# Side-chain swaps in a minibinder against a Staphylococcus acetyltransferase

Target, the acetyltransferase: MAEVKMTLEEYQDLEDKLSTLARENHNLKQERNAYKKQRDELINDMAEVKRKVEAWIDLKKEMAEMYPVLVIDVKTTSGECEKGMLYQLGKHLRRMDELDGTQEFQNLLSDLEEQ

Starting binder, 89 residues: LSELLAELRRASRYILRRSPPRRAFRIIAGAVRRFFRRTGAATESERELERRLTRILDRARREIRGDDPEARAKYERFGDEYLRELERA

Predicted starting complex, target first:
């Protein structure tokens, strides 16, 4: 077996460096874990926001699909109930456009007026 | 009746451009059914039109499945067929 040729001072210096690196490693691991937790919380929050945005878009699309059908219903029956439903649906679609900054209802109205 | 059919065509086109395939044909099928019931399909020509449109819509709803890789092609084919029949009236 080869002899280890190291002074006591050199050995103590290595032990000090190992101790320092171990503490630094531990501290870095704690810091990394804290950032990982923060990142995971943000990812979860973003996923929830995304789900709500997708639900909003789908609900508005579904309501918009009802509008042209209800227009025909009003024109074929002239009932006051159908007229009331059409009026309220139009109000909601216009308001939803105001809330999300789009013009989908105006596009719908333009489409219904063109051949 | 002709003016109302033109409006049904425009509404159908709007829905077909924007909706998922299965929802689009379900909504249009209901609208077609209500349309002919309320306007009174009195002539043989009107009854035949309703039957043709209903057959197209029923076939579309049977053949287009949510996970079908050909769903988009079928959607466009059935949509065009429906709109073409409606325009010929």
């Amino acid at each position: 077996m080869a002899e280890v040729k190291m002074t006591l001072e050199e050995y103590q210096d290595l032990e000090d460096k190992l101790s320092t690196l171990a503490r630094e490693n531990h501290n870095l691991k704690q810091e990394r874990n804290a950032y990982k937790k923060q990142r995971d919380e943000l990812i979860n929050d973003m996923a929830e926001v995304k789900r709500k945005v997708e639900a909003w878009i789908d609900l508005k699309k579904e309501m918009a699909e009802m509008y042209p059908v209800l227009v025909i219903d009003v024109k074929t029956t002239s009932g006051e109930c159908e007229k009331g439903m059409l009026y309220q649906l139009g109000k909601h679609l216009r308001r939803m456009d105001e809330l999300d900054g789009t013009q989908e209802f105006q596009n719908l109205l333009s489409d219904l007026e063109e051949q | 009746l002709s003016e109302l059919l033109a409006e049904l065509r425009r509404a159908s086109r709007y829905i077909l451009r924007r909706s998922p395939p299965r929802r689009a044909f379900r909504i249009i099928a209901g609208a077609v059914r209500r349309f002919f019931r309320r306007t009174g399909a009195a002539t043989e020509s009107e009854r035949e039109l309703e039957r043709r449109l209903t057959r197209i819509l029923d076939r579309a709803r049977r053949e287009i499945r949510g996970d079908d890789p050909e769903a988009r092609a079928k959607y466009e084919r059935f949509g065009d067929e429906y709109l073409r029949e409606l325009e010929r009236a």

The site was mostly helical. A nonpolar stretch of the target (Pro68, Val69, Val71, Ile72) ran between acidic Asp58, Glu62 and Glu65 at one end and Asp73, Lys75 and Thr76 at the other. Alongside lay the target's C-terminal segment, from Leu108 to Gln115. The binder faced this surface with helices 1 and 2 and the loop between them.

All structures here were modeled rather than measured, so read every effect on binding as a prediction.

## Variant 1: L4Y/L8F

With the starting design as the baseline, two leucines in binder helix 1 became aromatic. Leu4 had only grazed target Lys75 and Thr76, while Leu8 rested against target Ile72. What L4Y/L8F did to predicted binding was weaken it.

Tyr4 leaned on target Lys75 and Thr76 and hydrogen-bonded to the Lys75 backbone. Phe8 still met target Ile72, and binder Arg23 picked up target Glu62. These added contacts don't explain the loss, and both swaps were dropped.

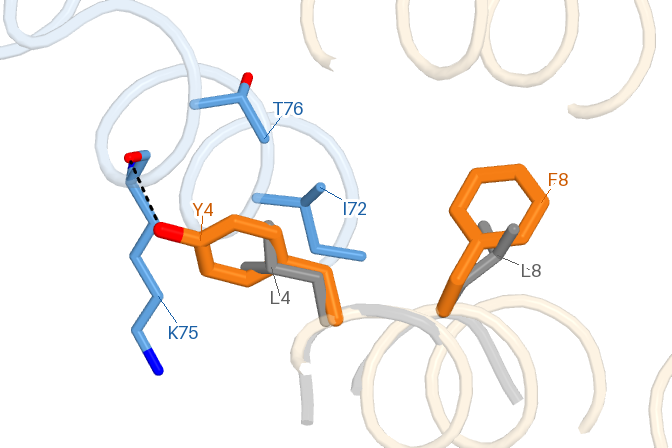
L4Y/L8F, with old side chains in gray, new ones in orange, and target Ile72, Lys75 and Thr76 in blue. These views use one predicted model apiece and draw its polar contacts as dashes; the text follows the consensus of the predictions, so the two can differ.

## Variant 2: R10H

Binder Arg10, in helix 1, lay along target Leu112 and Gln115 and hydrogen-bonded to the Leu112 backbone. R10H in the binder weakened predicted binding to the target.

His10 touched and hydrogen-bonded to target Gln115 but lost Leu112. Histidine was probably too short to stand in for arginine, which offers a long stem for packing and a tip rich in hydrogen-bond donors.

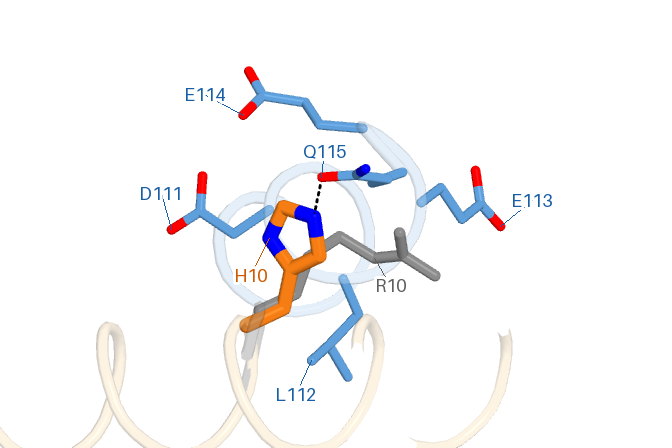
R10H beside target residues Asp111 through Gln115.

## Variant 3: Y14M

Methionine replaced binder Tyr14, a helix 1 residue that sat against target Leu108 and Asp111. The prediction for Y14M: a worse binder.

The binder could no longer be placed reliably on the target. Since this was a lone swap, it suggests that the broad, rigid tyrosine ring gave support that a flexible chain could not.

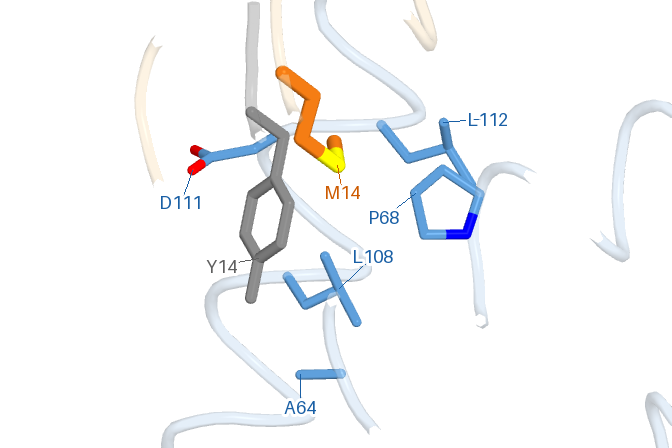
Y14M with target Ala64, Pro68, Leu108, Asp111 and Leu112.

## Variant 4: E7A/S19W

Binder Glu7, in helix 1, formed a salt bridge with target Lys75, and Ser19, in the binder's loop, hydrogen-bonded to target Glu65. All told, the E7A/S19W variant was predicted to bind the target far more weakly.

No dependable complex emerged. Alanine cannot form the salt bridge, and tryptophan may have been too bulky for serine's place, but the two effects couldn't be separated.

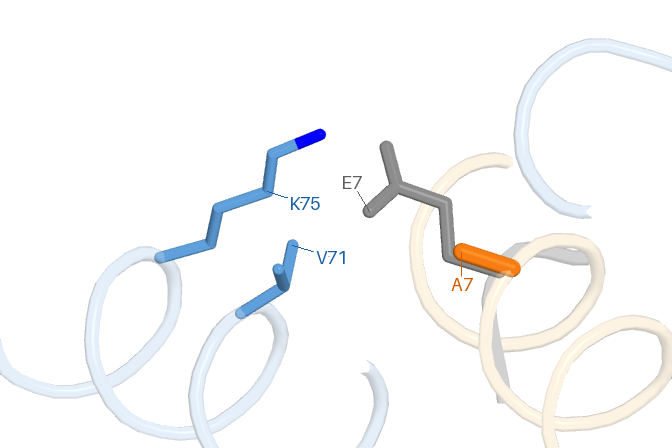
E7A near target Val71 and Lys75, with the variant laid onto the earlier design's pose.

## Variant 5: E7D/R13V

This pair shortened binder Glu7, the partner of target Lys75, and replaced Arg13, a helix 1 residue with no lasting target contact. E7D/R13V on the binder: predicted binding about flat against the baseline.

Asp7 kept the salt bridge and packing with target Lys75, and Val13 stayed out of the interface, which probably explains the tie. The baseline was unchanged.

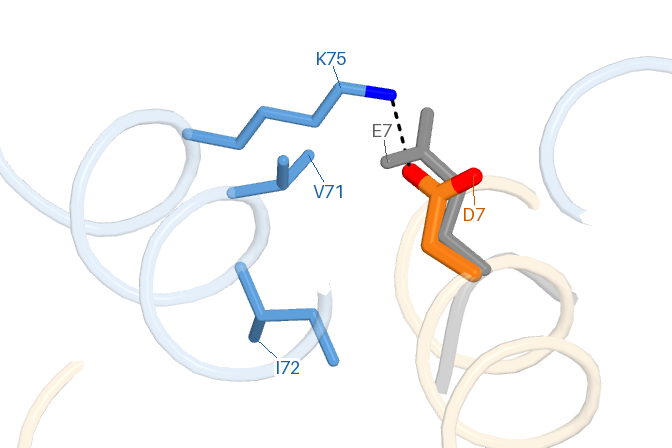
E7D with target Val71, Ile72 and Lys75.

## Variant 6: L4S/R17K

In binder helix 1, Leu4 brushed target Lys75 and Thr76, and Arg17 formed a salt bridge with target Asp111. The binder was changed by L4S/R17K, and what followed for predicted binding was impairment.

Lys17 preserved the bridge, Ser4 made no consistent contact, and binder Arg23 gained packing against target Glu65. Losing leucine's nonpolar bulk or its helix-forming tendency may have mattered, though the contacts don't settle it.

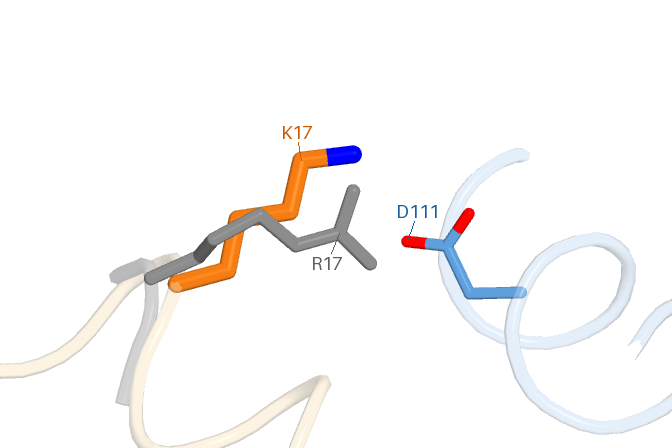
R17K opposite target Asp111.

## Variant 7: A11W/S19N

Binder Ala11, in helix 1, sat directly against target Pro68, while loop residue Ser19 hydrogen-bonded to target Glu65. What A11W/S19N did to computed binding was weaken it sharply.

The modeling gave no trustworthy bound arrangement. Alanine lets helices approach closely, so tryptophan plausibly wedged them apart, although Asn19 may have contributed too.

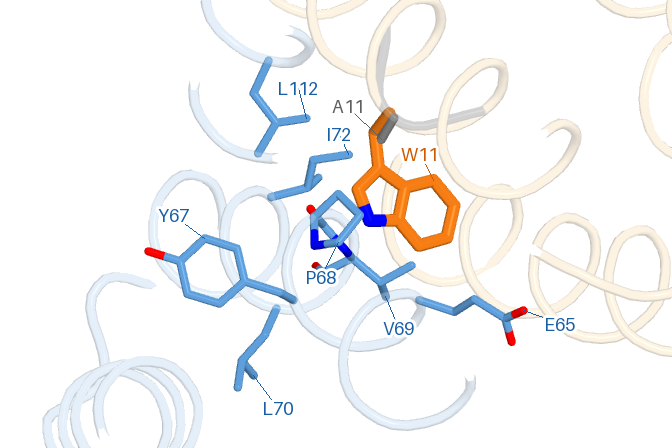
A11W laid onto the earlier design's pose, among target residues including Pro68, Val69, Ile72 and Leu112.

## Variant 8: R13Q/R23S

Two binder arginines were replaced: Arg13, which had no regular partner on the target, and Arg23 in helix 2, which formed salt bridges with target Asp58 and Glu65. R13Q/R23S in the binder greatly weakened predicted binding.

The binder's position became uncertain. Position 13 had tolerated valine in variant 5, so the likelier cause was taking a long, positive side chain away from the acidic patch.

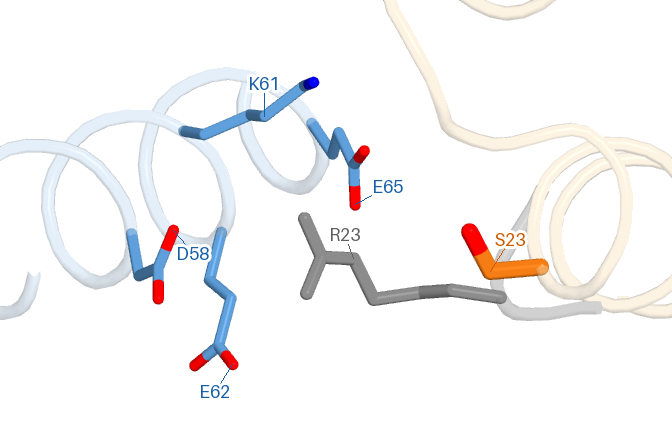
R23S with target Asp58, Lys61, Glu62 and Glu65.

## Variant 9: A11V/R34P

Binder Ala11 touched target Pro68, and Arg34, in helix 2, paired with the charge of target Asp73. The prediction for A11V/R34P: a much worse binder.

There was no reliable complex to inspect, and either swap could have been responsible. Branched valine may have crowded target Pro68, while proline cannot make the salt bridge and tends to disrupt a helix.

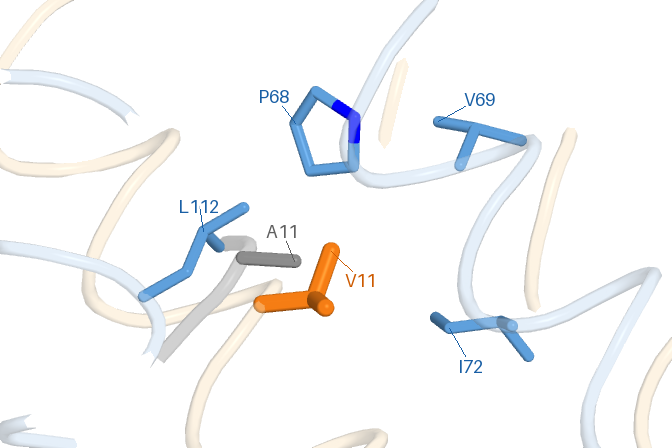
A11V with target Pro68, Val69, Ile72 and Leu112.

## Variant 10: R10E/R23K

Binder Arg10 held the backbone of target Leu112, and binder Arg23 bridged to target Asp58 and Glu65. All told, the R10E/R23K variant was expected to bind far more weakly.

It found no convincing placement. Glu10 would bring negative charge toward the target's acidic tail, making repulsion a reasonable guess. Lys23 kept its charge but may have lacked arginine's reach.

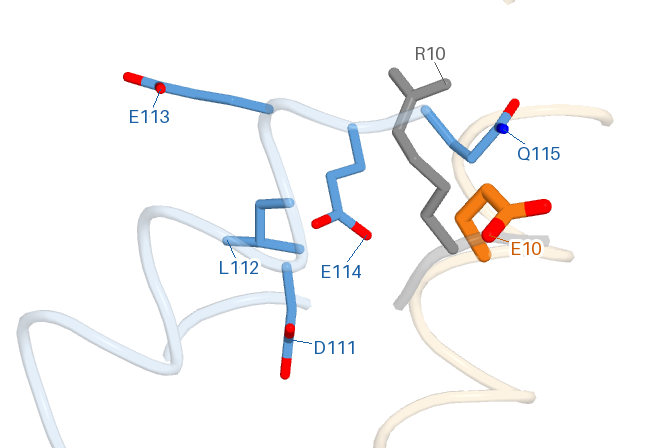
R10E beside target Asp111, Leu112, Glu113, Glu114 and Gln115.

## Variant 11: E7Q/R18N

Two charged residues in binder helix 1 became neutral amides. Glu7 had formed a salt bridge with target Lys75, and Arg18 with target Glu104. E7Q/R18N on the binder: predicted binding up against the baseline.

Gln7 lay against target Lys75 and hydrogen-bonded to it, while Asn18 only skimmed target Lys61 and Glu65. Binder Leu8 lost its contact with target Ile72. The contacts don't account for the gain, but the old salt bridges were apparently dispensable, as exposed ones often are. Both swaps entered the baseline.

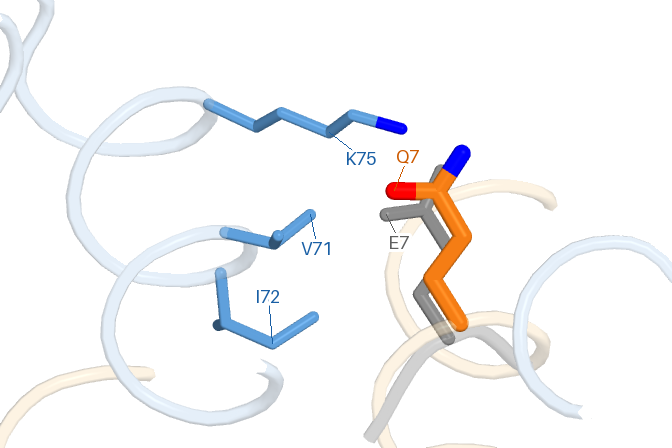
E7Q with target Val71, Ile72 and Lys75.

## Variant 12: R10Q/R34I

In the new baseline, binder Arg10 hydrogen-bonded to the backbone of target Leu112 and Glu114, and lay against both and Gln115. Binder Arg34 still bridged to target Asp73. The binder was changed by R10Q/R34I, and what followed for predicted binding was severe impairment.

Gln10 bonded to the backbone of target Glu114 and Gln115 but lost Leu112, and Ile34 merely touched target Asp73. Binder Gln7 also lost its hydrogen bond to target Lys75, and binder Phe35 left target Thr76. Losing both the Leu112 contact and the charge pairing may have loosened the wider interface.

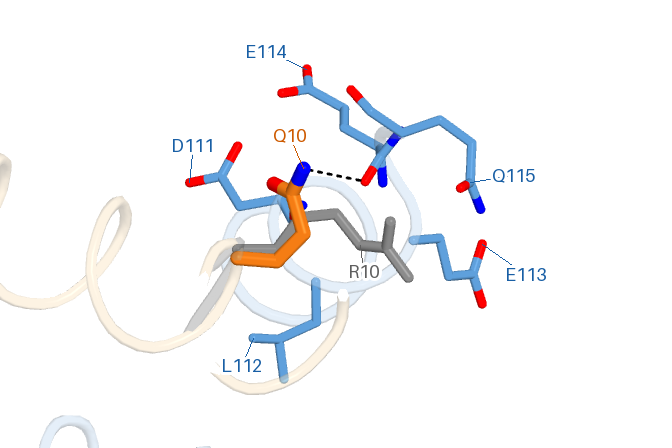
R10Q with target residues Asp111 through Gln115.

## Variant 13: R10I

Isoleucine replaced binder Arg10, the hydrogen-bond donor to the backbone of target Leu112 and Glu114. What R10I did to modeled binding was weaken it.

Ile10 nestled against target Leu112 and Gln115, but the hydrogen bonds and the Glu114 contact were gone. Nonpolar contact alone seemed insufficient here, probably because the tail's backbone carbonyls are better served by a donor.

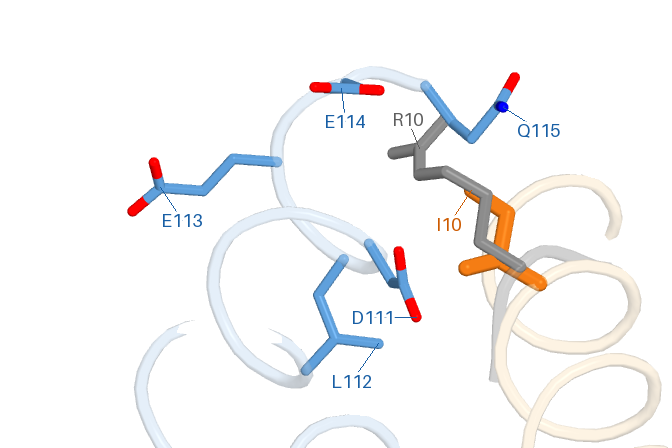
R10I alongside the target segment from Asp111 to Gln115.

## Variant 14: R9I/R10K

Binder Arg9, in helix 1, made only glancing contact with target Gln115, while its neighbor Arg10 engaged target Leu112, Glu114 and Gln115. R9I/R10K in the binder weakened predicted binding to the target.

Lys10 kept the backbone hydrogen bonds, but neither new residue held target Gln115. Binder Leu4 and Leu8 gained contact with target Thr76 and Ile72, respectively, while binder Gln7 lost its hydrogen bond to target Lys75. Lysine may have covered the tail less fully than arginine, though a cost from R9I couldn't be excluded.

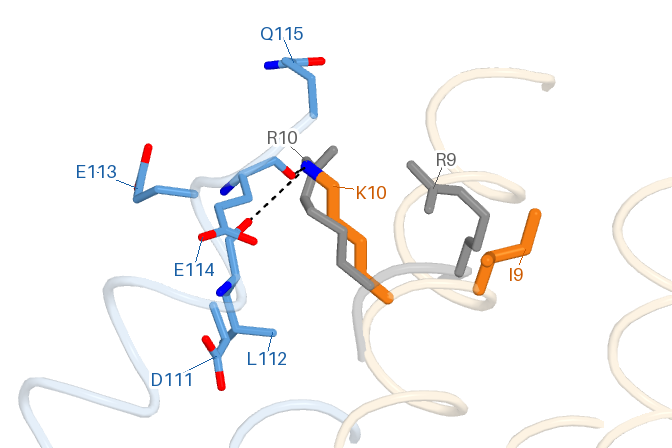
R9I/R10K with target residues Asp111 through Gln115.

## Variant 15: I15L

Binder Ile15, in helix 1, rested on target Pro68 and was swapped for its isomer, leucine. The prediction for I15L: a better binder.

Leu15 kept target Pro68 and also reached Glu65, and binder Tyr14 now met Pro68 as well. Moving the branch point away from the backbone probably improved the fit, and leucine also suits helices better. The swap joined the baseline.

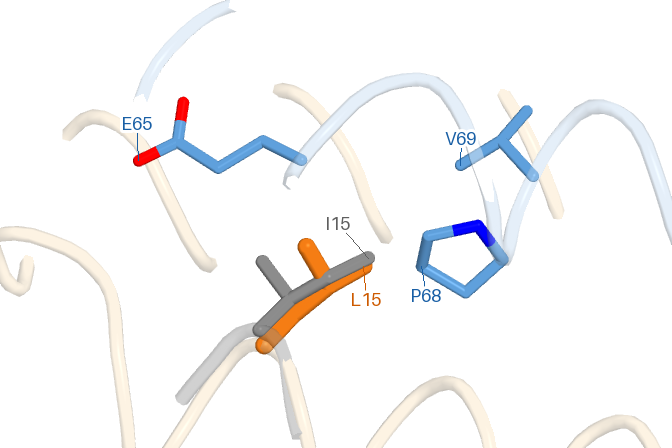
I15L with target Glu65, Pro68 and Val69.

## Variant 16: Q7L/I64A

Binder Gln7 touched and hydrogen-bonded to target Lys75, whereas Ile64 sat in a binder loop without persistent target contact. All told, the Q7L/I64A variant was predicted to bind the target more strongly.

Leu7 gave up the hydrogen bond but spread across target Val71, Ile72 and Lys75. Binder Leu8 regained target Ile72, binder Tyr14 lost target Pro68, and Ala64 remained outside the interface. Fuller coverage of the nonpolar patch was the likely benefit, though no variant separated Q7L from I64A. Both were carried forward.

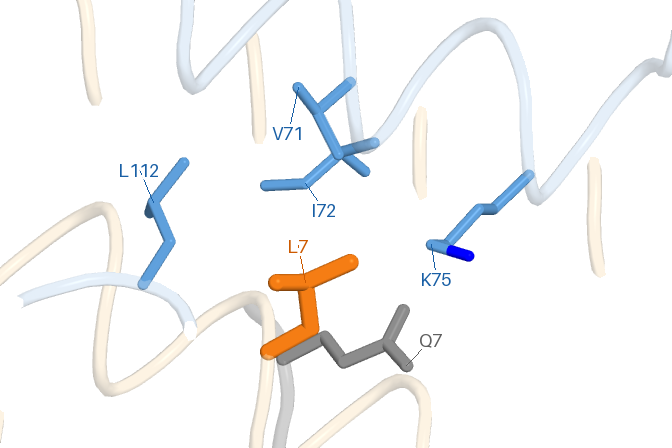
Q7L with target Val71, Ile72, Lys75 and Leu112.

## Variant 17: A11E/N18Q

Binder Ala11 was tucked against target Pro68, and binder Asn18 lay just within reach of target Lys61 and Glu65. A11E/N18Q on the binder: predicted binding far down against the baseline.

No credible binding geometry came out. Glutamate would push both bulk and charge against a nonpolar surface. That reading fits variants 7 and 9, which also enlarged position 11, but each of the three carried a second swap.

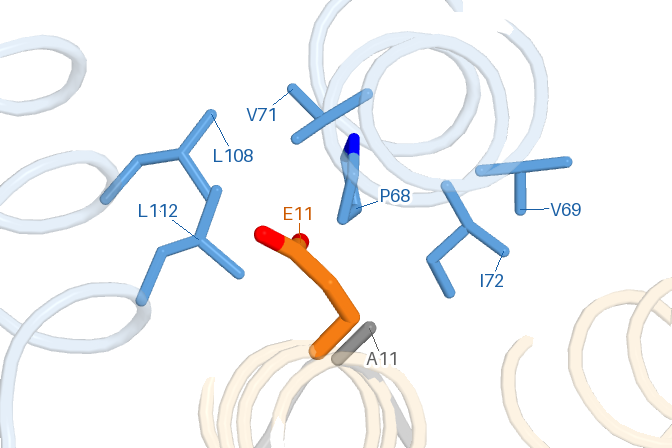
A11E laid onto the earlier design's pose, near target Pro68, Val69, Val71, Ile72, Leu108 and Leu112.

## Variant 18: L8Q

Binder Leu8, in helix 1, made nonpolar contact with target Ile72. The binder was changed by L8Q, and what followed for predicted binding was impairment.

Gln8 still reached target Ile72, so the difference probably lay in the chemistry of the contact. A partly buried amide gives up water, and an isoleucine side chain offers no hydrogen bond in return. The baseline kept Leu8.

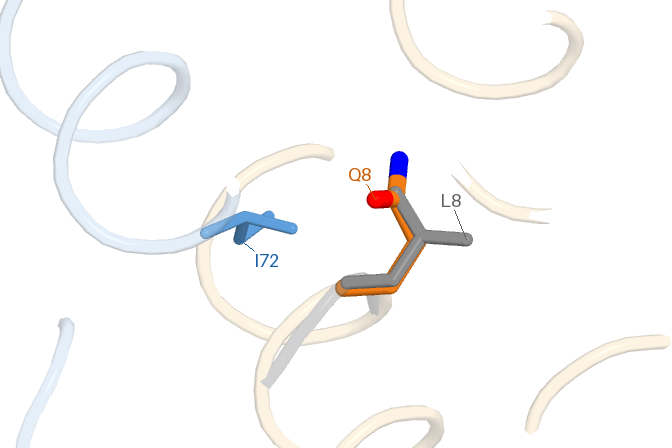
L8Q next to target Ile72.

## The final design and what this target wants

The best design was variant 16, which carried E7L/I15L/R18N/I64A relative to the start. It was predicted to bind far better than the starting binder, and its interface was modeled with confidence.

Final binder: LSELLALLRRASRYLLRNSPPRRAFRIIAGAVRRFFRRTGAATESERELERRLTRILDRARREARGDDPEARAKYERFGDEYLRELERA

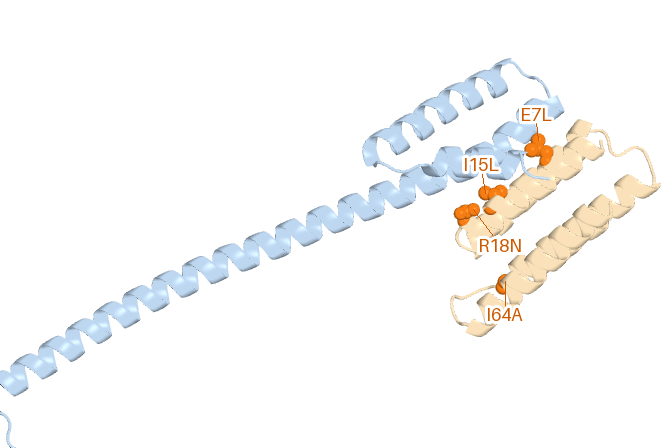
The whole final complex, with the target in pale blue, the binder in pale orange, and side chains that differ from the start as orange spheres.

The predictions favored a closely fitted nonpolar center over target Pro68, Val69, Val71 and Ile72. On the binder, that meant leucines at 7, 8 and 15 and a small alanine at 11, with aromatic Tyr14 covering target Leu108 and Asp111. Of the retained swaps, only I15L was shown to help on its own. Binder Ile27, Ala31 and Phe35 met target Glu65, Val69 and Thr76, respectively, but were never varied.

Around that center, the favored designs kept arginines facing acids and backbone carbonyls: binder Arg10 at the target's tail, Arg23 at target Glu62 and Glu65, and Arg34 and the untested Arg38 at target Asp73. Small, polar Ser19 on the binder supplied a hydrogen bond to target Glu65. Support was firmest for Arg10, since positions 19, 23 and 34 changed only in paired swaps. The starting salt bridges from binder positions 7 and 18 appeared unnecessary.

The predictions argued against bulk or charge at binder position 11, a polar residue at 8, loss of the ring at 14, proline within helix 2, and replacing the arginines at 10, 23 or 34. Extra contacts alone did not ensure better predicted binding, and side chains generally fared best when their shape and polarity matched the surface they faced.